The binder covers a patch of short helices and glycine-containing loops, dotted with histidines, on a dinitrogenase iron-molybdenum cofactor biosynthesis domain-containing protein from the FCB group of bacteria. All structures and binding outcomes here are computed, and none has been measured.

Target sequence: MKIAIPLVSGKLSSHFGHCDQFGIYEIEENKIVSTKMENPPGHEPGALPKWLKENSVTLVLAGGMGSRAQNLFESFGIHVSIGVPSWTPEEIVKAYLEDKLPIGDNICDH

Starting antibody Fv: VH: QVQLQESGPGLVKPSQTLSLTCSFSGFSLSTSGIGVGWIRQPSGKGLEWLAHIYGSGEKDYNPSLKSRLTISKDTSKNQVSLKITSVTAADTAVYFCAHDRQEFDTTDYWGQGTLVTVSS VL: DIQMTQSTSSLSASVGDRVTITCRASQSILLKLNWYQQKPGKAVKLLIYHASKLYSGVPSRFSGSGSGTDYTLTISSLQQEDFATYFCQQSKSPAVTFGQGTKLEIK

Computed backbone of the complex, before any changes:
């Protein structure tokens, strides 16, 4: 699977869609096997989820995204988890793989 | 030069169906990530979102009104329509249609609105 | 549903004043907060999105801030054309909701 994280200054951007890079992390057998940093496309309608799909991304970890934006990503086959803290991407991916990432409505229950 | 214009009956009797049309230019509903929505404002009151329709044909409705609402589009005419069944005085409002950017969760451009009065 | 509350229904101010309008959500909305300006007989205008991002063509005297449940619109130096009604909107949930509006009037 491939995970994408929107980044500003080396940490998860709280402003989805307004980041300087995406970190793309390939996961095999619960381990990171590839990392790369990519500049996102321009702001044309639908460009971002299309670009992520072309990079074989299946999951986005984000701070804030509204439900309508999430539906757009899902229509491209990309799952979105929101409420992710503005940590480094390495911290986020490690916590995700360990099932310890505080995301969405579950932050207070863990 | 995105423009939207609402058109409606002005006056509707209670229990009838209210039909509204949004005619727009400067964009197409064939474009991914674009939608048109309806919002209303009773006199001296706040705004209430009613429904959205996307270029994909997917629709969302305000859950409190969903049983009374039908939204549809005619992509070739650049029109979106809204119907509200079984109207009452509570449906008296200015009705706006608006252009949405789906990936930013924004309502970027609004029409000027059309007043609908429900009165016997 | 997420309820949006603008506790102040109207404000009186003079040209040149610094004005602050507040908006509170019933639960965290993760910066998915927009601000709109409404004038009678005019189309509603988007001012601020994602809590703090200035929409294209909006004067820089407008700014937004906040996080979690509490958000603020600020006009740093009020101009004659800024007398209007301002309302907030959450766009986090499928059922978008608006604040009641804050009318900014000439003192």
């Amino acid at each position: 699977m491939k995970i994408a994280i929107p980044l500003v200054s080396g940490k998860l951007s709280s402003h989805f869609g307004h980041c300087d890079q995406f970190g793309i992390y390939e996961i095999e057998e619960n381990k990171i096997v590839s990392t790369k940093m990519e500049n996102p496309p321009g702001h044309e309608p639908g460009a971002l989820p299309k670009w992520l799909k072309e990079n074989s991304v299946t999951l986005v970890l984000a701070g804030g995204m509204g439900s309508r934006a999430q539906n757009l990503f899902e229509s491209f086959g990309i799952h979105v988890s929101i409420g992710v803290p503005s940590w480094t991407p390495e911290e986020i991916v490690k916590a995700y793989l360990e099932d310890k990432l505080p995301i969405g409505d579950n932050i207070c229950d863990h | 030069q995105v423009q939207l214009q609402e058109s409606g009956p002005g006056l509707v009797k209670p229990s009838q169906t209210l039909s509204l049309t949004c005619s727009f230019s400067g964009f197409s509903l064939s474009t991914s990530g674009i939608g048109v929505g309806w919002i209303r404002q009773p006199s001296g009151k706040g705004l209430e979102w009613l429904a959205h329709i996307y270029g994909s044909g997917e629709k969302d409705y305000n859950p409190s009104l969903k049983s009374r609402l039908t939204i549809s589009k005619d992509t070739s005419k650049n029109q979106v329509s809204l119907k509200i069944t079984s109207v009452t005085a509570a449906d008296t409002a200015v009705y706006f249609c608006a252009h949405d950017r789906q990936e930013f969760d924004t309502t970027d451009y609004w029409g000027q609105g059309t007043l609908v009065t429900v009165s016997s | 549903d997420i309820q949006m509350t603008q506790s102040t229904s109207s404000l009186s101010a003079s040209v040149g004043d610094r004005v602050t309008i507040t908006c509170r959500a019933s639960q965290s909305i993760l910066l998915k907060l927009n601000w709109y300006q409404q004038k009678p007989g005019k189309a509603v205008k988007l001012l601020i999105y994602h809590a703090s991002k200035l929409y294209s063509g909006v004067p820089s005297r407008f700014s937004g801030s906040g996080s979690g449940t509490d958000y603020t619109l600020t006009i740093s130096s009020l101009q004659q054309e800024d007398f209007a009604t301002y309302f907030c909107q959450q766009s986090k949930s499928p059922a978008v909701t608006f604040g009641q509006g804050t009318k900014l009037e000439i003192k």

Numbering runs sequentially along each chain, without an antibody scheme. Binder residues are marked heavy or light, and all others belong to the target. Initially, heavy CDR3 spans the H43 to G46 loop and the G66 to L72 stretch, heavy CDR1 rests against P45, and the light chain reaches H15, H18, S67 and I82. Each step makes one substitution in the parent sequence, meaning the best design so far.

Step 1 is heavy I34->L, and the predicted verdict is a severely impaired binder. The isoleucine lies against P45, whereas the leucine variant cannot be placed reliably on the target. Since the two are equal in size and both hydrophobic, the position of the branch probably matters.

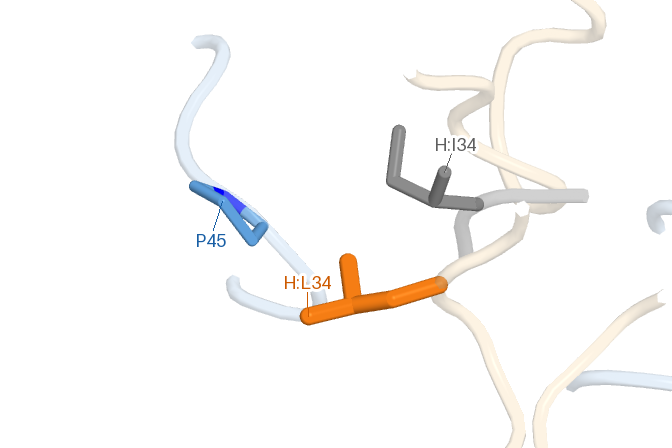
Heavy I34->L beside target P45, with the old side chain gray, the new one orange and the target blue. Dashes in these pictures mark polar contacts in a single prediction; only those that persist from model to model count as bonds in the text.

Scored against the parent sequence, heavy Q102->W is predicted to bind far worse. Glutamine hydrogen-bonds to the R68 backbone and lies along R68 and L72, while its main chain bonds to that of A69. Tryptophan yields no dependable complex, perhaps because its ring cannot fit so close to the helix.

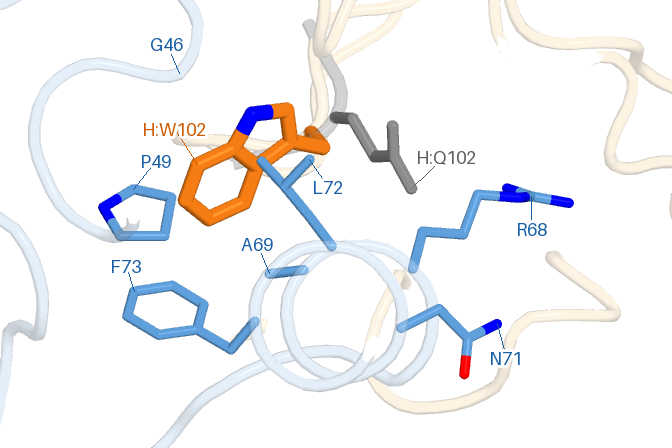
Heavy Q102->W laid onto the parent's pose, with target G46, P49, R68, A69 and L72.

Should the binder carry heavy S32->I, its affinity is expected to rise. Serine only grazes P45, G46, L72 and F76, while isoleucine settles against G46 and F76. Filling this largely nonpolar corner appears to outweigh a lost contact between heavy Y54 and R68. The substitution joins the parent sequence.

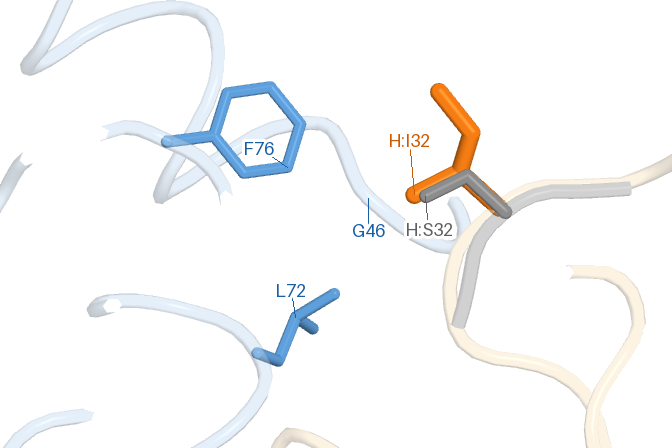
Heavy S32->I with target G46, L72 and F76.

Light H50->Y makes a far poorer predicted binder than the parent sequence. Histidine hydrogen-bonds to the S14 backbone and touches S14, H15 and G64. Tyrosine keeps only H15, suggesting that its longer side chain cannot reproduce the bond. Elsewhere, heavy Y54 regains R68 and heavy I32 loses G46.

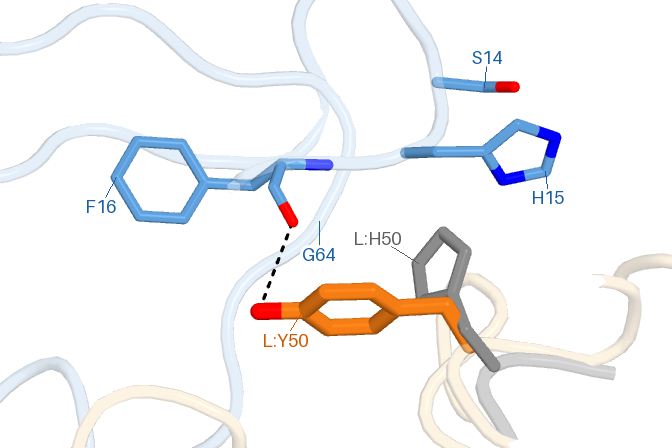
Light H50->Y with target S14, H15, F16 and G64.

For heavy E103->S, the computed verdict is a greatly impaired binder. Glutamate rests on P45 and accepts a hydrogen bond from the G46 backbone. Serine is probably too short to reach that loop, though the variant has no trustworthy placement in which to check this.

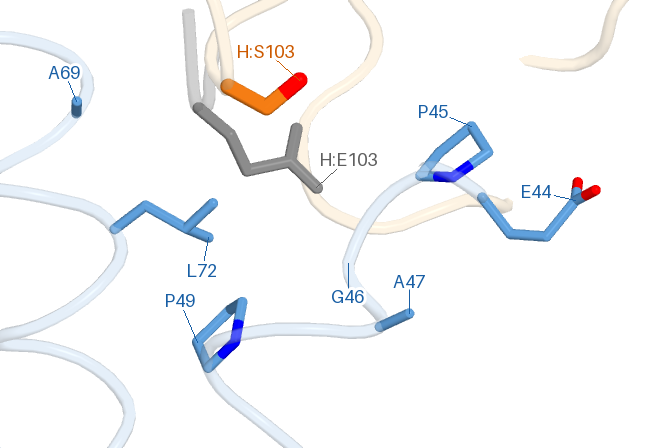
Heavy E103->S laid onto the parent's pose, with target P45, G46, P49 and L72.

Compared with the parent sequence, heavy Q102->I has far worse modelled binding, and its position on the target is uncertain. Isoleucine could offer L72 a nonpolar surface, but its side chain cannot bond to the R68 backbone. Together with tryptophan, it suggests a need for glutamine's slim shape and polar tip.

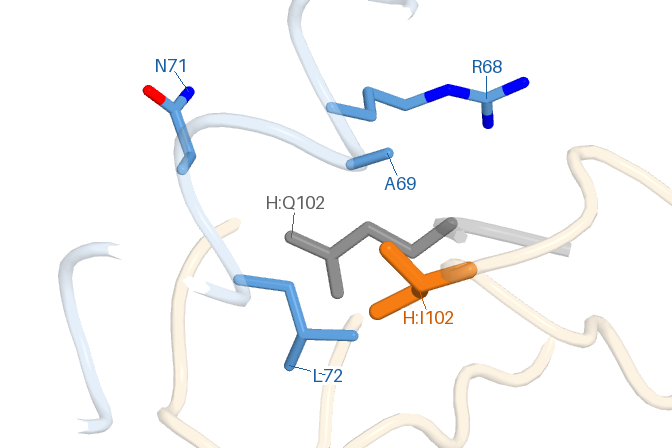
Heavy Q102->I with target R68, A69, N71 and L72.

With heavy E103->R, affinity is expected to fall steeply. The model docks the binder differently: instead of meeting P45 and G46, arginine contacts M1, N30, Y96 and L97 and forms a salt bridge with D99. These contacts belong to another pose and say little about the original site. Like serine, arginine presumably cannot replace the carboxylate at the G46 backbone.

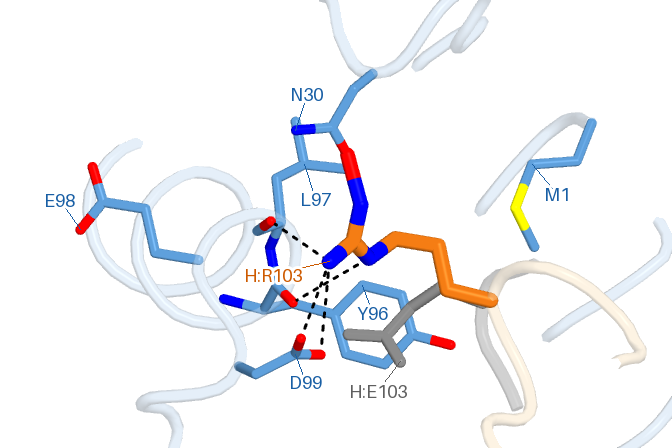
Heavy E103->R, the parent laid onto the variant's pose, with target M1, N30, Y96, L97 and D99.

Light K92->D is predicted to give a poorer binder. Lysine forms a salt bridge with target D105, and its backbone bonds to that of S67. Aspartate only brushes S67 and may be repelled by target D105. Light S91 picks up a backbone bond to S67, but light L30 loses I82, light K53 loses H15 and heavy I32 loses G46.

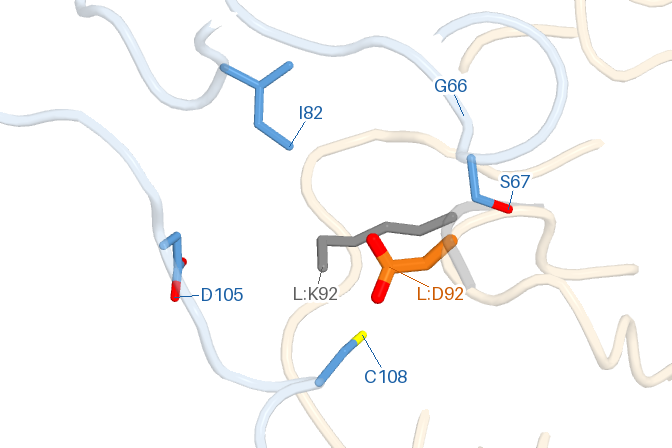
Light K92->D with target G66, S67, I82 and D105.

Step 9, heavy G33->Y, is computed to impair binding severely. Glycine makes only glancing contact with L72, and the tyrosine variant finds no convincing binding mode. The contacts do not explain the result, though the loop may need glycine's flexibility or lack room for a ring.

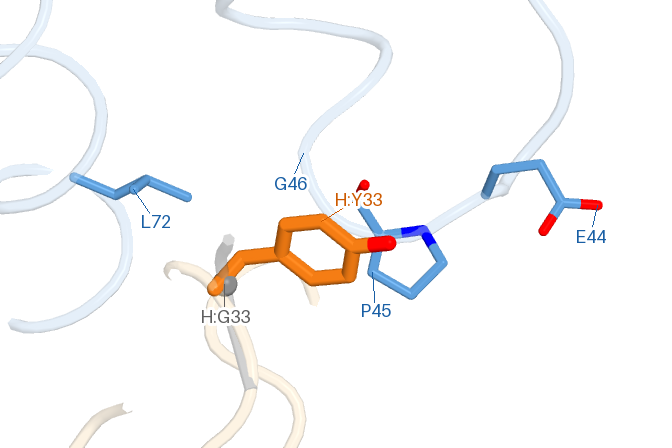
Heavy G33->Y laid onto the parent's pose, with target E44, P45, G46 and L72.

Set against the parent sequence, light S93->R is judged far worse in predicted binding. Serine sits at the fringe of S67, and the arginine variant cannot be positioned with confidence. Crowding of light CDR3 is a possible cause that the contacts cannot confirm.

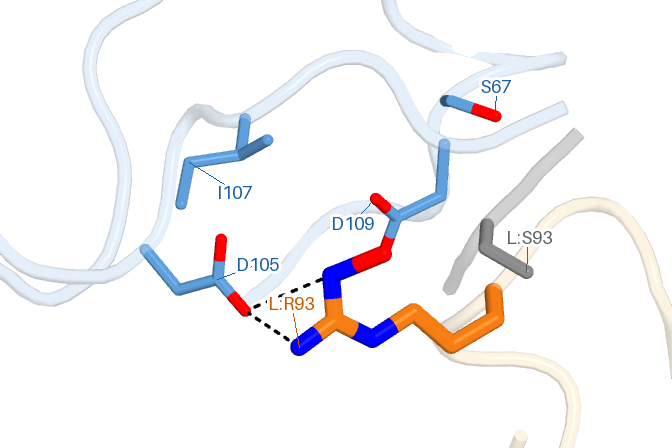
Light S93->R with target S67, D105, I107 and D109.

If the binder takes light S91->I, its predicted affinity drops sharply. Serine skims G66 and S67, while isoleucine leaves the complex unresolved. A branched side chain may not fit here: having little contact with the target does not mean that a position has room to spare.

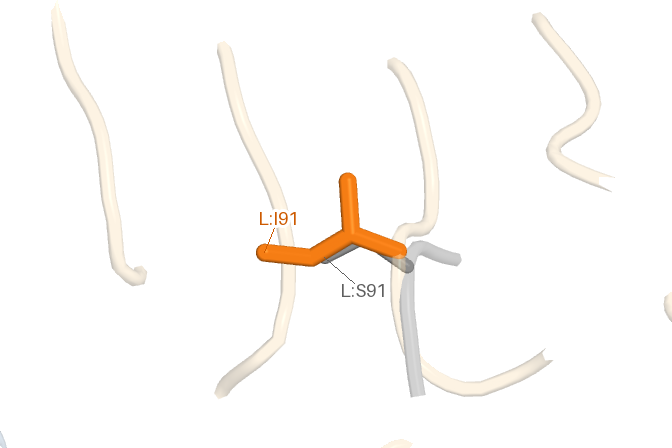
Light S91->I, with no target residue near enough to draw.

Light K92->A is expected to be on par with the parent sequence, which stays unchanged. Alanine gives up the salt bridge to target D105 but keeps the backbone bond to S67. Both it and light L30 now touch I107, while heavy I32 loses G46. The salt bridge therefore seems replaceable.

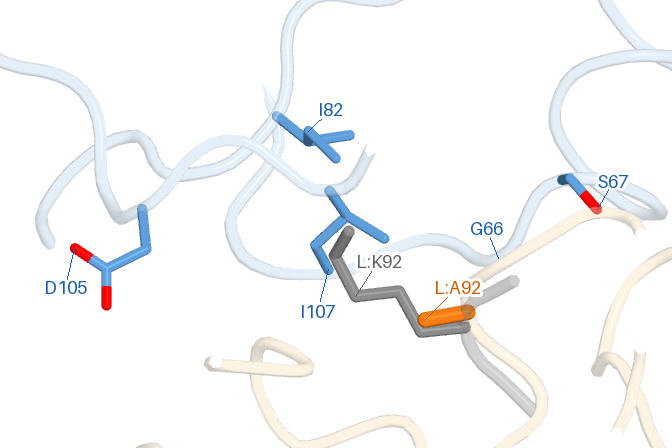
Light K92->A with target S67, I82, D105 and I107.

For light S91->E, the modelled verdict is an impaired binder. Where serine hardly meets G66 and S67, glutamate forms a salt bridge with R68. Heavy Y54 and light H50 also gain contacts, while heavy I32 loses G46, so the contacts alone do not explain the decline. As with isoleucine, extra bulk may be costly, and burying a charge could add to that cost.

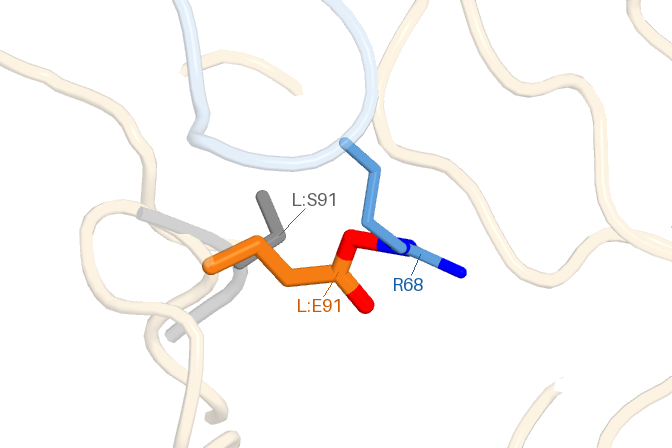
Light S91->E with target R68.

Scored against the parent sequence, light K92->L has better predicted binding and is carried forward. Leucine retains the backbone bond to S67 and drops the contact with target D105, with no new contact to explain the gain. With aspartate worse and alanine level, a sizeable nonpolar side chain may simply suit these surroundings.

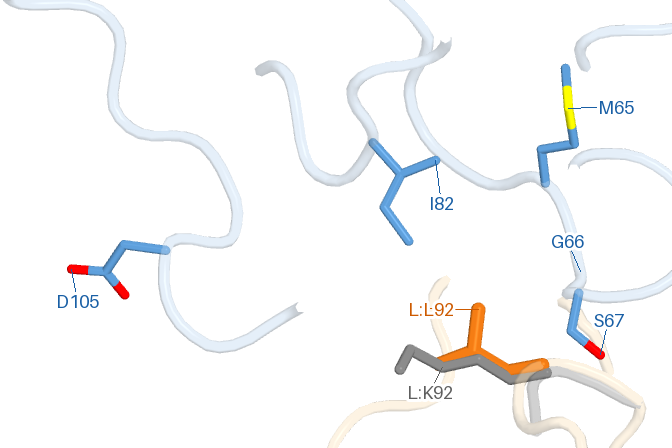
Light K92->L with target M65, S67, I82 and D105.

Should the binder carry heavy F104->Y, its affinity is expected to hold steady. Phenylalanine leans on H43, whereas tyrosine hydrogen-bonds to it, and heavy E103 gains contact with G46 and P49. Either ring seems to serve, and the parent sequence keeps phenylalanine.

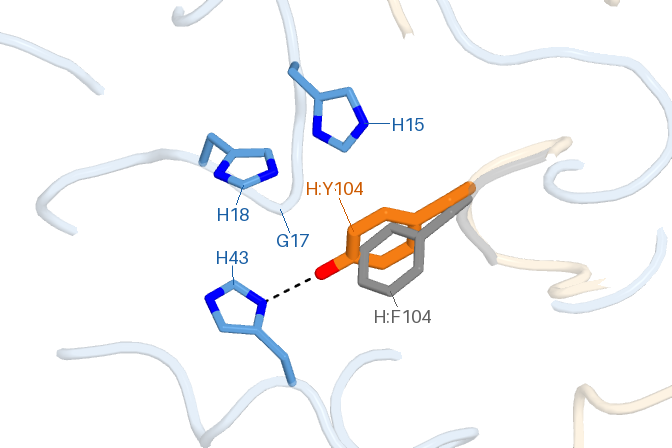
Heavy F104->Y with target H15, G17, H18 and H43.

Light K32->S makes a better predicted binder and is kept. Lysine stretches across G64, M65 and G66, while serine hydrogen-bonds to H15. Heavy E103 gains a bond to the L48 backbone, and the light H50 backbone gains one to H18. Lost are the heavy D100 salt bridge with R68 and the bonds from heavy D105 to G66 and light Y49 to H18. The smaller residue may let the whole interface settle more comfortably.

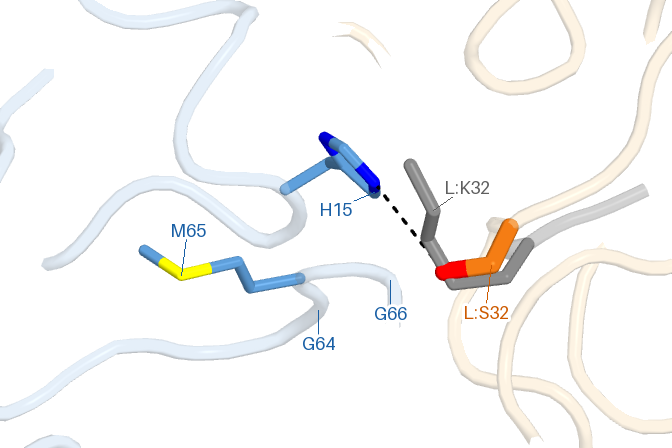
Light K32->S with target H15, G64, M65 and G66.

The best design overall carries heavy S32->I / light K32->S / light K92->L. It has a confidently modelled interface and is predicted to bind far better than the start.

Final sequence: VH: QVQLQESGPGLVKPSQTLSLTCSFSGFSLSTIGIGVGWIRQPSGKGLEWLAHIYGSGEKDYNPSLKSRLTISKDTSKNQVSLKITSVTAADTAVYFCAHDRQEFDTTDYWGQGTLVTVSS VL: DIQMTQSTSSLSASVGDRVTITCRASQSILLSLNWYQQKPGKAVKLLIYHASKLYSGVPSRFSGSGSGTDYTLTISSLQQEDFATYFCQQSLSPAVTFGQGTKLEIK

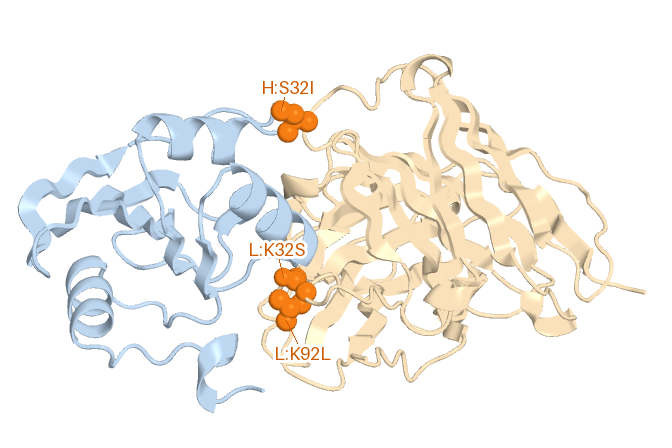
The whole final complex, target pale blue and binder pale orange, with side chains that differ from the start as orange spheres.

Against this target, the predictions favor a heavy CDR3 that hydrogen-bonds to exposed backbone: heavy Q102 and heavy D105 at R68 and A69, and heavy E103 at G46 and L48. An aromatic ring at heavy 104, either phenylalanine or tyrosine, meets H43. Beside this core they favor shape-matched hydrophobic contact, with heavy I32 on F76, heavy I34 on P45 and glycine retained between them.

On the light chain, they favor histidine at light 50 and a small polar residue at light 32, both facing H15. Light 91 to 93 hold S67 through their backbone, and do best among the variants tried with serines flanking a leucine. The changes to avoid are an acid at light 92, leucine at heavy 34, larger residues at heavy 33 or light 50, 91 and 93, and substitutions that remove the backbone-binding polar tips of heavy Q102 and heavy E103.